# Side-chain swaps in an antibody against an archaeal peptidase S26 protein

The target is a peptidase S26 domain-containing protein from Archaea.

Target sequence: MQRFIAVISGDSMWPTYNDGDRITCTASHDALRVGSIVVFEHPFHSGLNVIKRVASMDETTVFVEGDQPDPTSSDDSHNFGSILRTSILGVAVEDSTDE

Starting antibody Fv: VH: QVQLQQSGPRLVRPSQTLSLTCAISGDSVSSTPVAWSWIRQSPSRGLEWLGRTIYYRVWLNDYAVSVKSRITVNPDTSRNQFTLQLNSVTPEDTALYYCARIDVLYIGDDDPKKFYWGQGTLVTVSS VL: QSALTQPASVSGSPGQSITISCTGTSSDVGNLKGVNWYQQHPDKAPKVLLYEVSKRPSGVSSRFSGSKSGNTASLTISGLQAEDQADYHCSSHGRGVAEVFGGGTKLTVL

The two are predicted to dock like this:
């Protein structure tokens, strides 16, 4: 099990997260479920890591959305489609001791 | 230059499978990032998004909840087309069906999104 | 089934401005994310006028503008012309689905 810190850039997860927030994530998918917050590489922008909430999922894929209620643009699964579960780099964890 | 030409039956009996084809010219179904989509329109429900397929490493599909158990969207690279299959149809599936090519928007893309629609196929589900 | 509420009809005179509203009606679309607007003339496929609330595809007149406040998005058509007589549909993102549509608005130019 490996943990890491994701540093939030932008407002796509507002009000859940603000720009600059530091979020502890685990590489383990054991707790992955609808409502989880996940980090993954953007499917069409190589090298860009993004953070979104799982809105729905099946055995192999997740459909992800930003939390922002009034985005200037939407760059989540509404735009780029579902992503493979194997593409998820990390799942946000609550109140965990940082590493 | 991009054109979408639809084909398929105009009459389908209840409980059968509705199959529609969208042939592509001026582009490739393999183009990415692009969403190959199906939308239908009826007097009672208006416009209704049904589903799409997008290529990212594999073909990934998203479907409307209302049809998710019955729908499949399939790309066909050899014929440069994509298809809609809707199983177990009822008269409530009677509609004008459209295929569409919709650009995927991503960060850093300043070009306006492009949208292309097929001509529509009226499908009646009736005994 | 419409997840978004639009007026059934609106009318205006040539040269005037009109506004068509689109209001979220369920928790799945309550904040109107990613609003698109479509124009549909009789017997034709819908044409995208605006996407992401206010962005225009190439070739769409700047007479068409879009905005959003709270749970309501608006399409404004300025300098109304006879050829603007059509049906207008809004859509937004749905939860776990790409798009949900309003019931449509018939615009009459008198």
């Amino acid at each position: 099990m490996q943990r890491f810190i994701a540093v939030i850039s932008g407002d796509s997860m507002w009000p859940t997260y603000n720009d600059g927030d530091r979020i502890t994530c685990t590489a383990s998918h054991d707790a992955l479920r609808v409502g989880s917050i996940v980090v993954f590489e953007h499917p069409f922008h190589s090298g860009l890591n993004v953070i979104k909430r799982v809105a729905s999922m099946d055995e192999t894929t997740v459909f992800v959305e930003g939390d922002q209620p009034d985005p200037t643009s939407s760059d989540d699964s509404h735009n780029f489609g579902s992503i493979l579960r194997t593409s998820i780099l990390g799942v946000a964890v609550e109140d965990s001791t940082d590493e | 230059q991009v054109q979408l030409q639809q084909s398929g039956p105009r009459l389908v009996r209840p409980s059968q499978t509705l199959s529609l084809t969208c042939a592509i010219s001026g582009d490739s179904v393999s183009s990415t990032p692009v969403a190959w989509s199906w939308i239908r329109q009826s007097p009672s429900r208006g416009l209704e998004w049904l589903g799409r397929t997008i290529y990212y490493r594999v073909w990934l599909n998203d479907y409307a909840v209302s049809v998710k158990s019955r729908i499949t969207v399939n790309p066909d690279t050899s014929r440069n087309q994509f298809t809609l299959q809707l199983n177990s149809v009822t008269p409530e599936d009677t509609a004008l069906y459209y295929c569409a090519r919709i650009d995927v928007l991503y960060i850093g893309d300043d070009d306006p999104k492009k949208f292309y629609w097929g001509q529509g196929t009226l499908v009646t589900v009736s005994s | 089934q419409s997840a978004l509420t639009q007026p059934a009809s609106v009318s205006g005179s040539p040269g005037q401005s009109i506004t068509i509203s689109c209001t979220g009606t369920s928790s799945d679309v309550g904040n109107l994310k990613g609003v698109n607007w479509y124009q549909q003339h009789p017997d034709k496929a819908p044409k995208v006028l605006l996407y992401e609330v206010s962005k225009r595809p190439s070739g769409v007149s700047s007479r068409f503008s879009g905005s959003k406040s709270g749970n309501t998005a608006s399409l404004t058509i300025s300098g109304l012309q006879a050829e603007d007589q059509a049906d207008y549909h809004c859509s937004s993102h749905g939860r776990g689905v790409a798009e949900v549509f309003g019931g449509g608005t018939k615009l009459t130019v008198l």

Every structure and binding effect described here is a computed prediction, not a measurement.

## Step 1: light-chain G34K and R95E

The first step pairs light-chain G34K in CDR-L1 with R95E in CDR-L3, numbering each chain sequentially. Gly34 only grazes the target's Ser74, and Arg95 brushes the target's Val34, Ala55 and Glu65.

The predicted effect is strongly negative, so the starting design remains the current lead. The variant has no reliable pose from which to read contacts. Lysine may crowd a spot suited to glycine, or the new glutamate may repel the target's Glu65.

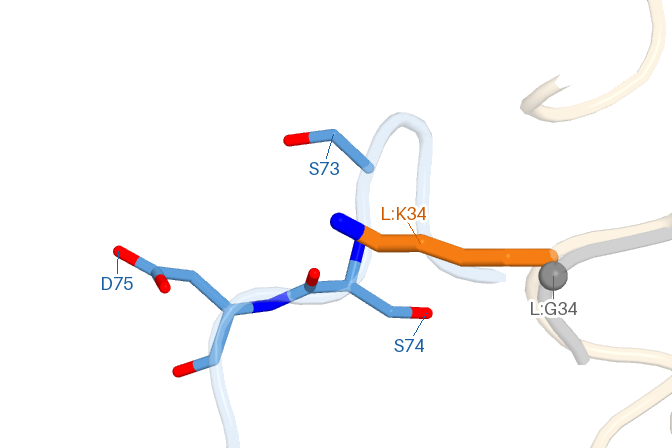
Light-chain G34K is overlaid on the earlier pose, with the old residue in gray, the new one in orange and target Ser73, Ser74 and Asp75 in blue. These views use one predicted model apiece and draw its polar contacts as dashes; a bond that most other predictions lack is treated as absent in the text.

## Step 2: light-chain E52H

Light-chain Glu52, in CDR-L2, rests against the target's Ser73. E52H replaces its negative charge with a mostly neutral ring.

This variant is a far poorer predicted binder and is dropped. Its position on the target is uncertain, and the modest original contact doesn't explain so large a loss. Glutamate's charge or shape may help organize the neighboring loops.

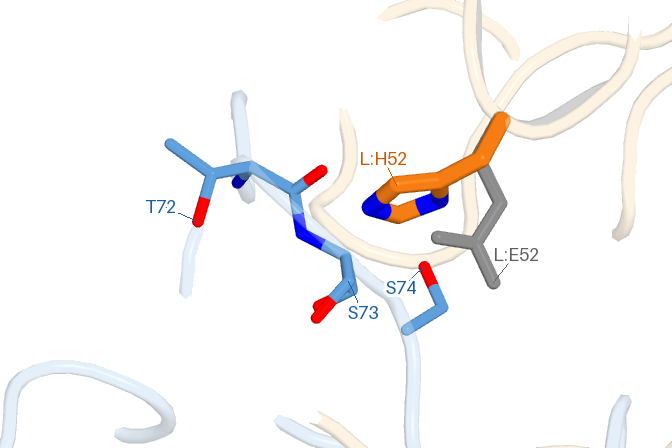
Light-chain E52H is overlaid on the earlier pose beside target Thr72, Ser73 and Ser74.

## Step 3: heavy-chain Y56M

In CDR-H2, heavy-chain Tyr56 lies against the target's Pro43 and Phe44. Y56M trades its aromatic ring for a flexible, nonpolar chain.

The result is expected to be a much weaker binder, and tyrosine stays. No dependable complex emerges. Proline and phenylalanine both pack well against flat aromatic faces, which methionine probably cannot imitate here.

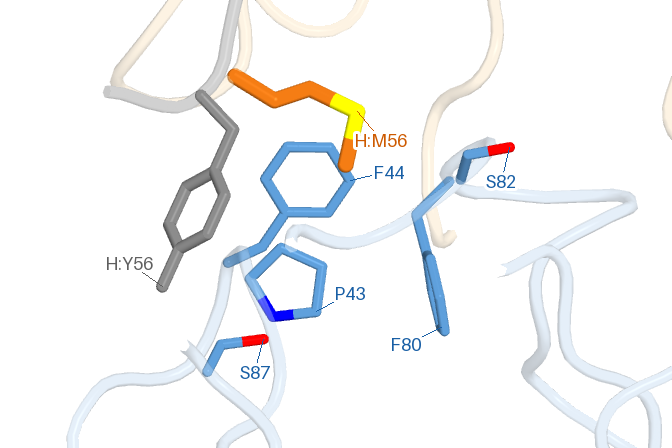
Heavy-chain Y56M is shown with target Pro43, Phe44 and Phe80.

## Step 4: heavy-chain R52G and V104I

Heavy-chain Arg52, in CDR-H2, hydrogen-bonds to the target's backbone at Ser77 and His78. Heavy-chain Val104, in CDR-H3, nestles against the target's Phe44, Asn79 and Phe80. R52G removes the first side chain, and V104I slightly enlarges the second.

Together they give a far poorer predicted binder, and neither is kept. The new contacts are unknown. Lost hydrogen bonds are a plausible cause, but crowding by isoleucine could also contribute.

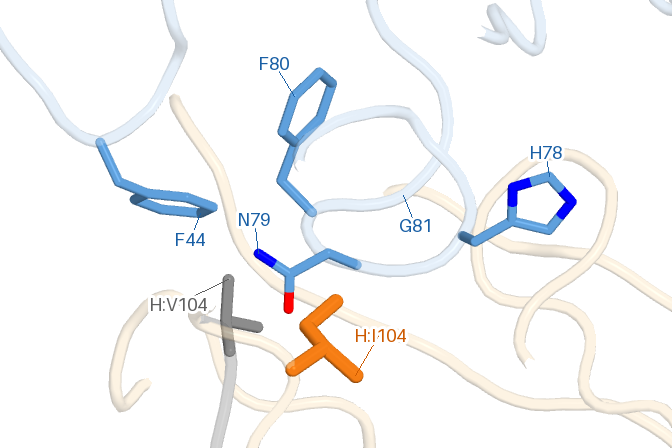
Heavy-chain V104I is overlaid on the earlier pose near target Phe44, Asn79 and Phe80.

## Step 5: heavy-chain L60S and light-chain H93N

Both swaps install smaller polar residues. Heavy-chain Leu60, in CDR-H2, touches the target's Leu84. Light-chain His93, in CDR-L3, sits against the target's Ser74 and His78 and hydrogen-bonds to the latter.

The predicted effect is sharply negative, leaving the current lead in place. The variant cannot be placed with confidence. Serine may give up nonpolar packing, and asparagine may miss histidine's bonding geometry, but this step cannot separate the two.

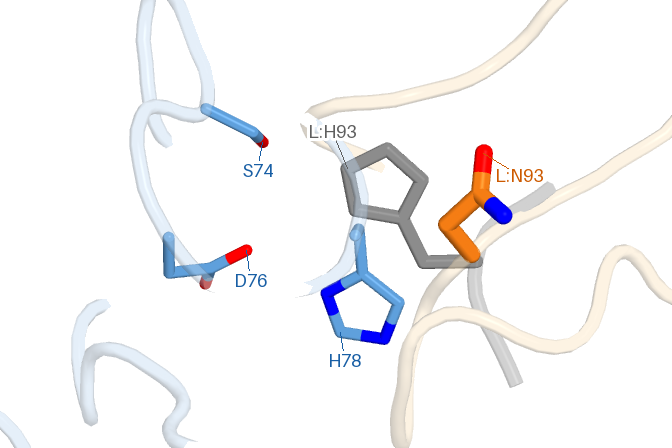
Light-chain H93N is overlaid on the earlier pose with target Ser74, Asp76 and His78.

## Step 6: heavy-chain R52H

R52H changes only heavy-chain Arg52, the residue that bonds to the target's backbone at Ser77 and His78.

With histidine there, the antibody is expected to be a much weaker binder, so arginine stays. Although no clear pose results, chemistry suggests a reason. Arginine is a long, charged hydrogen-bond donor well suited to backbone carbonyls, and histidine probably falls short of them.

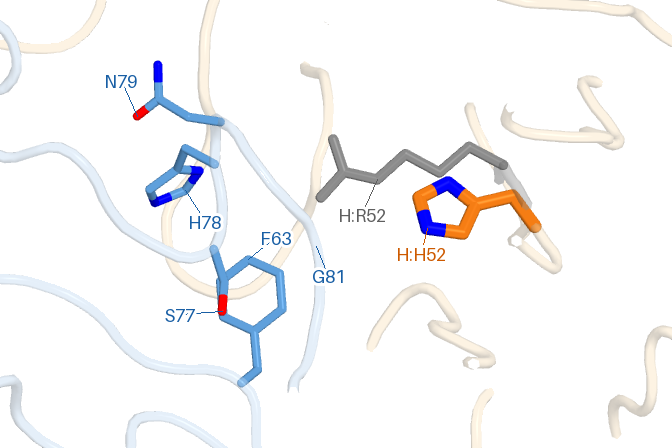
Heavy-chain R52H is shown with target Ser77, His78 and Asn79.

## Step 7: heavy-chain R52Y and light-chain R95V

Here tyrosine replaces the backbone-bonding heavy-chain Arg52. Valine replaces light-chain Arg95, which only skims the target's Val34, Ala55 and Glu65.

The pair makes a far poorer predicted binder and is set aside, with its binding geometry unresolved. Tyrosine is long, but its hydroxyl is unlikely to reproduce arginine's bonding. That reading agrees with step 6, though the light-chain swap may share the blame.

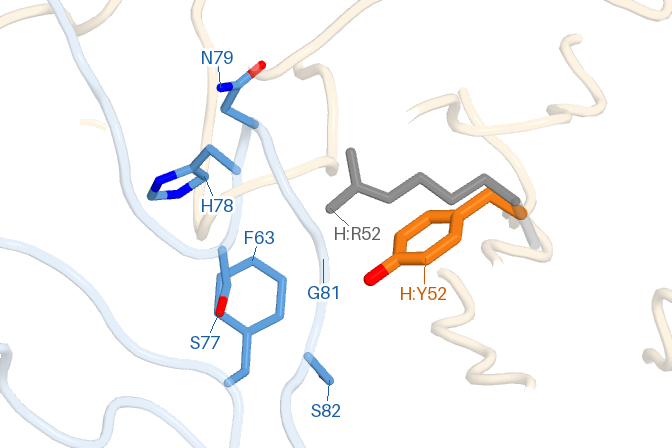
Heavy-chain R52Y is overlaid on the earlier pose near target Phe63, Ser77 and His78.

## Step 8: heavy-chain K113S and light-chain G96Y

Heavy-chain Lys113, in CDR-H3, has only marginal contact with the target's Asn79. Light-chain Gly96, in CDR-L3, lightly brushes the target's Ala55, Ser56, Phe63, Glu65 and His78. The swaps shrink the first residue and give the second a large ring.

The predicted effect is strongly negative, and both are discarded. There is no trustworthy pose to explain why. A glycine near so many residues may have no room to grow, or the lysine may support its own loop.

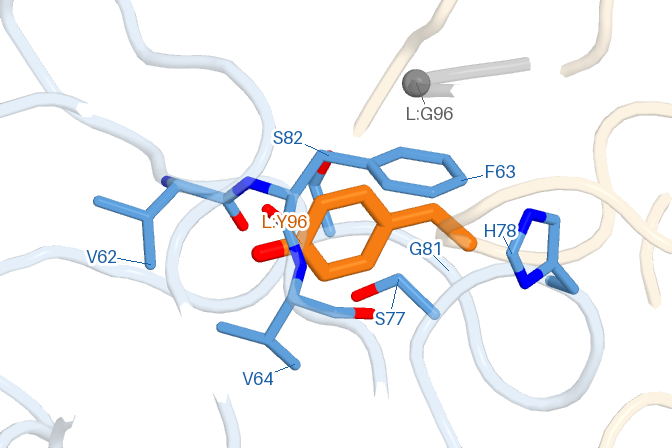
Light-chain G96Y is overlaid on the earlier pose among target Phe63, Ser77 and His78.

## Step 9: heavy-chain I54G

Heavy-chain Ile54, in CDR-H2, presses against the target's Phe44. I54G removes its side chain.

The variant is expected to be a far weaker binder, so the current lead keeps isoleucine. No convincing bound arrangement appears. Glycine likely leaves part of the phenylalanine ring uncovered, and it may also loosen the loop.

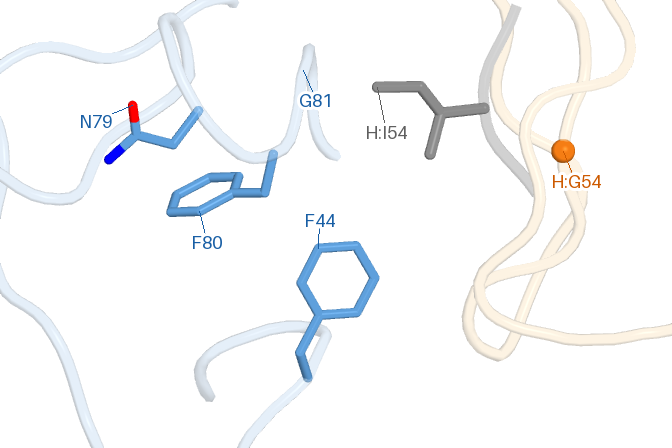
Heavy-chain I54G is shown with target Phe44, Asn79 and Phe80.

## Step 10: heavy-chain Y56L

Y56L puts a branched, nonpolar side chain where heavy-chain Tyr56 meets the target's Pro43 and Phe44.

The leucine version is a much poorer predicted binder and is not carried forward. Its contacts cannot be assigned. Taken with methionine, it suggests that hydrophobicity alone is not enough, and that tyrosine's shape or reach matters.

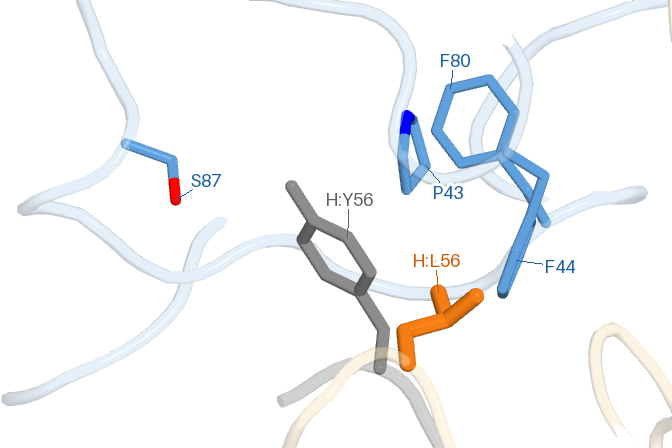
Heavy-chain Y56L is overlaid on the earlier pose beside target Pro43, Phe44 and Phe80.

## Step 11: heavy-chain Y56E

Y56E offers the target's Pro43 and Phe44 a carboxylate in place of the heavy-chain tyrosine ring.

The predicted effect is again heavily negative, and the current lead is unchanged. The pose is uncertain, but glutamate presumably loses the same ring packing, with the added cost of putting a charge against a nonpolar surface.

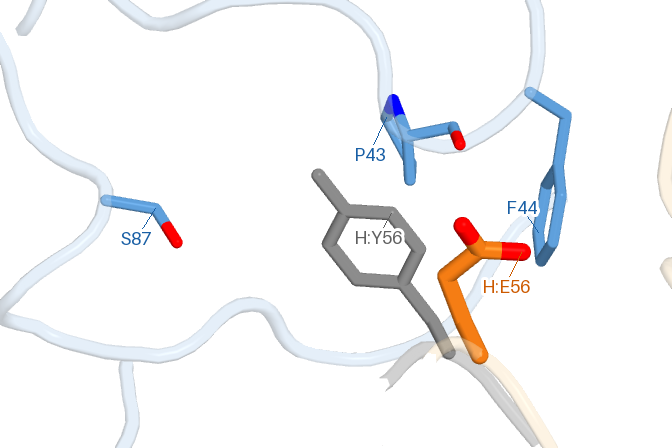
Heavy-chain Y56E is overlaid on the earlier pose with target Pro43, Phe44 and Ser87.

## Step 12: heavy-chain Y56I and V104H

These heavy-chain swaps both alter neighbors of the target's Phe44. Tyr56, which also touches target Pro43, becomes isoleucine. Val104, which also touches target Asn79 and Phe80, becomes histidine.

This combination is expected to be a much weaker binder and is dropped. It yields no credible complex. Losing the tyrosine could be enough, judging by the earlier single swaps, so histidine's own effect is unknown.

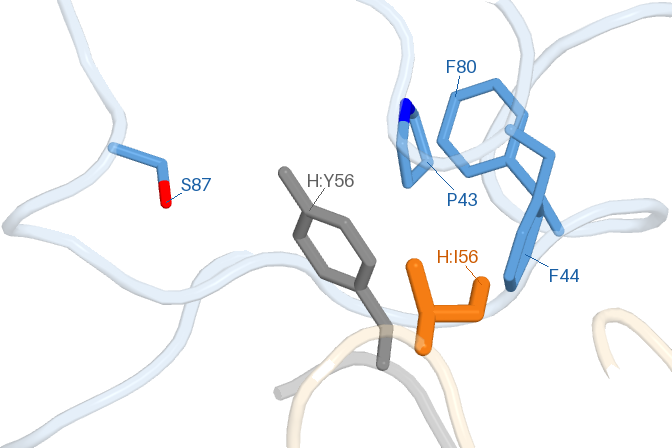
Heavy-chain Y56I is overlaid on the earlier pose near target Pro43, Phe44 and Phe80.

## Step 13: heavy-chain V104Y and light-chain G94M

V104Y enlarges the heavy-chain valine beside the target's Phe44, Asn79 and Phe80. G94M adds a side chain to light-chain Gly94 in CDR-L3, whose backbone hydrogen-bonds to the target's His78.

The outcome is a far poorer predicted binder, so the starting design is still the current lead. Without a settled pose, the cause stays open. Tyrosine may be too bulky, or methionine may distort a backbone shape that depends on glycine.

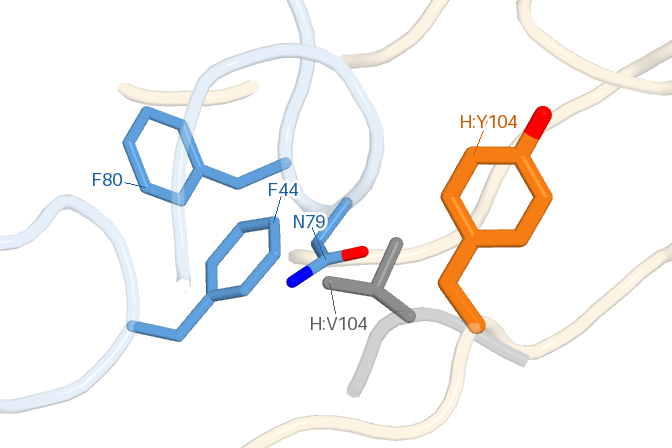
Heavy-chain V104Y is shown with target Phe44, Asn79 and Phe80.

## Step 14: heavy-chain L60I

Heavy-chain Leu60 leans on the target's Leu84. L60I keeps its size and nonpolar character but moves the branch closer to the backbone.

The predicted effect is positive, and this variant becomes the current lead. Ile60 retains the contact with target Leu84 and also meets target Ser82. The different branching probably fits this surface more closely while preserving the hydrophobic packing.

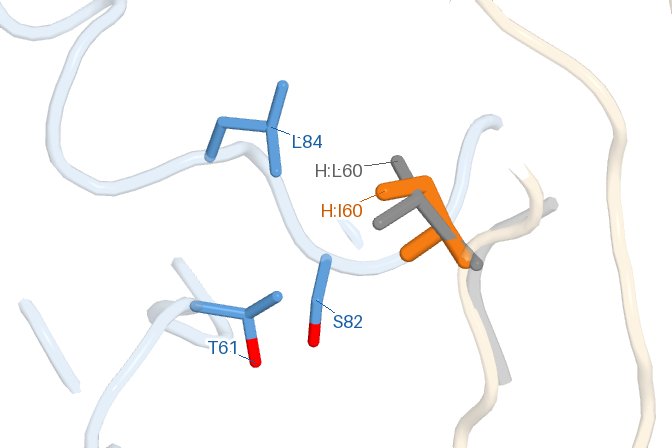
Heavy-chain L60I is shown with target Thr61, Ser82 and Leu84.

## Step 15: heavy-chain L105I and Y106R

On top of L60I come two swaps in CDR-H3. Heavy-chain Leu105 hydrogen-bonds through its backbone to the target's Asn79, and in the current lead heavy-chain Tyr106 rests against the target's Phe44.

The new design is a better predicted binder, and both swaps are kept. Ile105 preserves the backbone bond, while Arg106 makes no lasting contact with the target. Light-chain Asn31 also loses its contact with target Pro69.

These contacts don't explain the gain. Isoleucine may stiffen the loop, or arginine may complement the target's overall negative charge, but neither swap is tested alone.

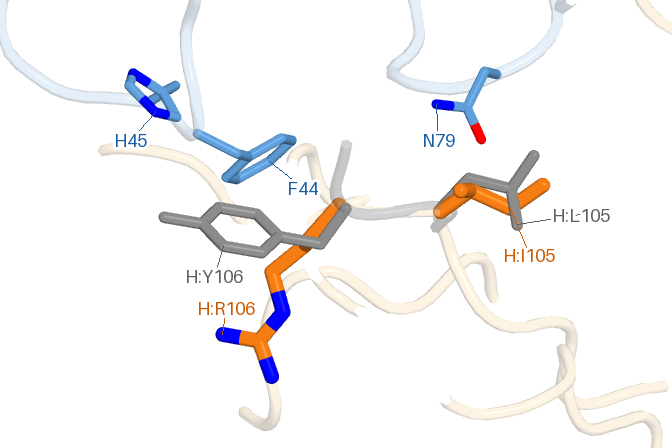
Heavy-chain L105I and Y106R are shown with target Phe44, His45 and Asn79.

## The design with heavy-chain L60I, L105I and Y106R

The best design overall carries these three swaps and an unchanged light chain. It is expected to be a much stronger binder than the start, and its interface is modelled with confidence.

Final sequence: VH: QVQLQQSGPRLVRPSQTLSLTCAISGDSVSSTPVAWSWIRQSPSRGLEWLGRTIYYRVWINDYAVSVKSRITVNPDTSRNQFTLQLNSVTPEDTALYYCARIDVIRIGDDDPKKFYWGQGTLVTVSS VL: QSALTQPASVSGSPGQSITISCTGTSSDVGNLKGVNWYQQHPDKAPKVLLYEVSKRPSGVSSRFSGSKSGNTASLTISGLQAEDQADYHCSSHGRGVAEVFGGGTKLTVL

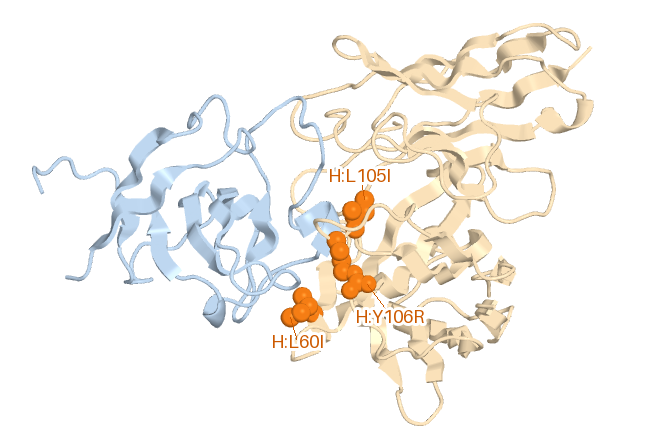
The whole final complex shows the target in pale blue, the antibody in pale orange and the side chains that differ from the start as orange spheres.

## What this target wants from a binder

The predictions favor nonpolar cover for the target's Phe44, supplied by heavy-chain Pro33, Ile54, Tyr56 and Val104. Single swaps support a substantial hydrophobic side chain at 54 and tyrosine's ring at 56. Compact valine is the safer choice at 104, although its larger replacements all come paired with other swaps. Heavy-chain position 60 favors isoleucine, which in the final model touches target Thr61, Ser82 and Leu84.

Around the target's Ser77, His78 and Asn79, the models favor well-placed hydrogen bonds. Heavy-chain Arg52 has the clearest support, and the network also includes light-chain His93 and the backbones of light-chain Gly94, light-chain Val97 and heavy-chain Ile105. That isoleucine is best kept together with heavy-chain Arg106. Beside target Ser73, light-chain position 52 favors glutamate over histidine. Heavy-chain Asp62 and light-chain Lys33 and Lys68 add polar contacts that no swap tests.

The predictions argue against shortening heavy-chain Arg52, stripping heavy-chain Ile54, or making heavy-chain Tyr56 aliphatic or acidic. More tentatively, since the evidence comes from paired swaps, they discourage bulky replacements for light-chain Gly34, Gly94 and Gly96.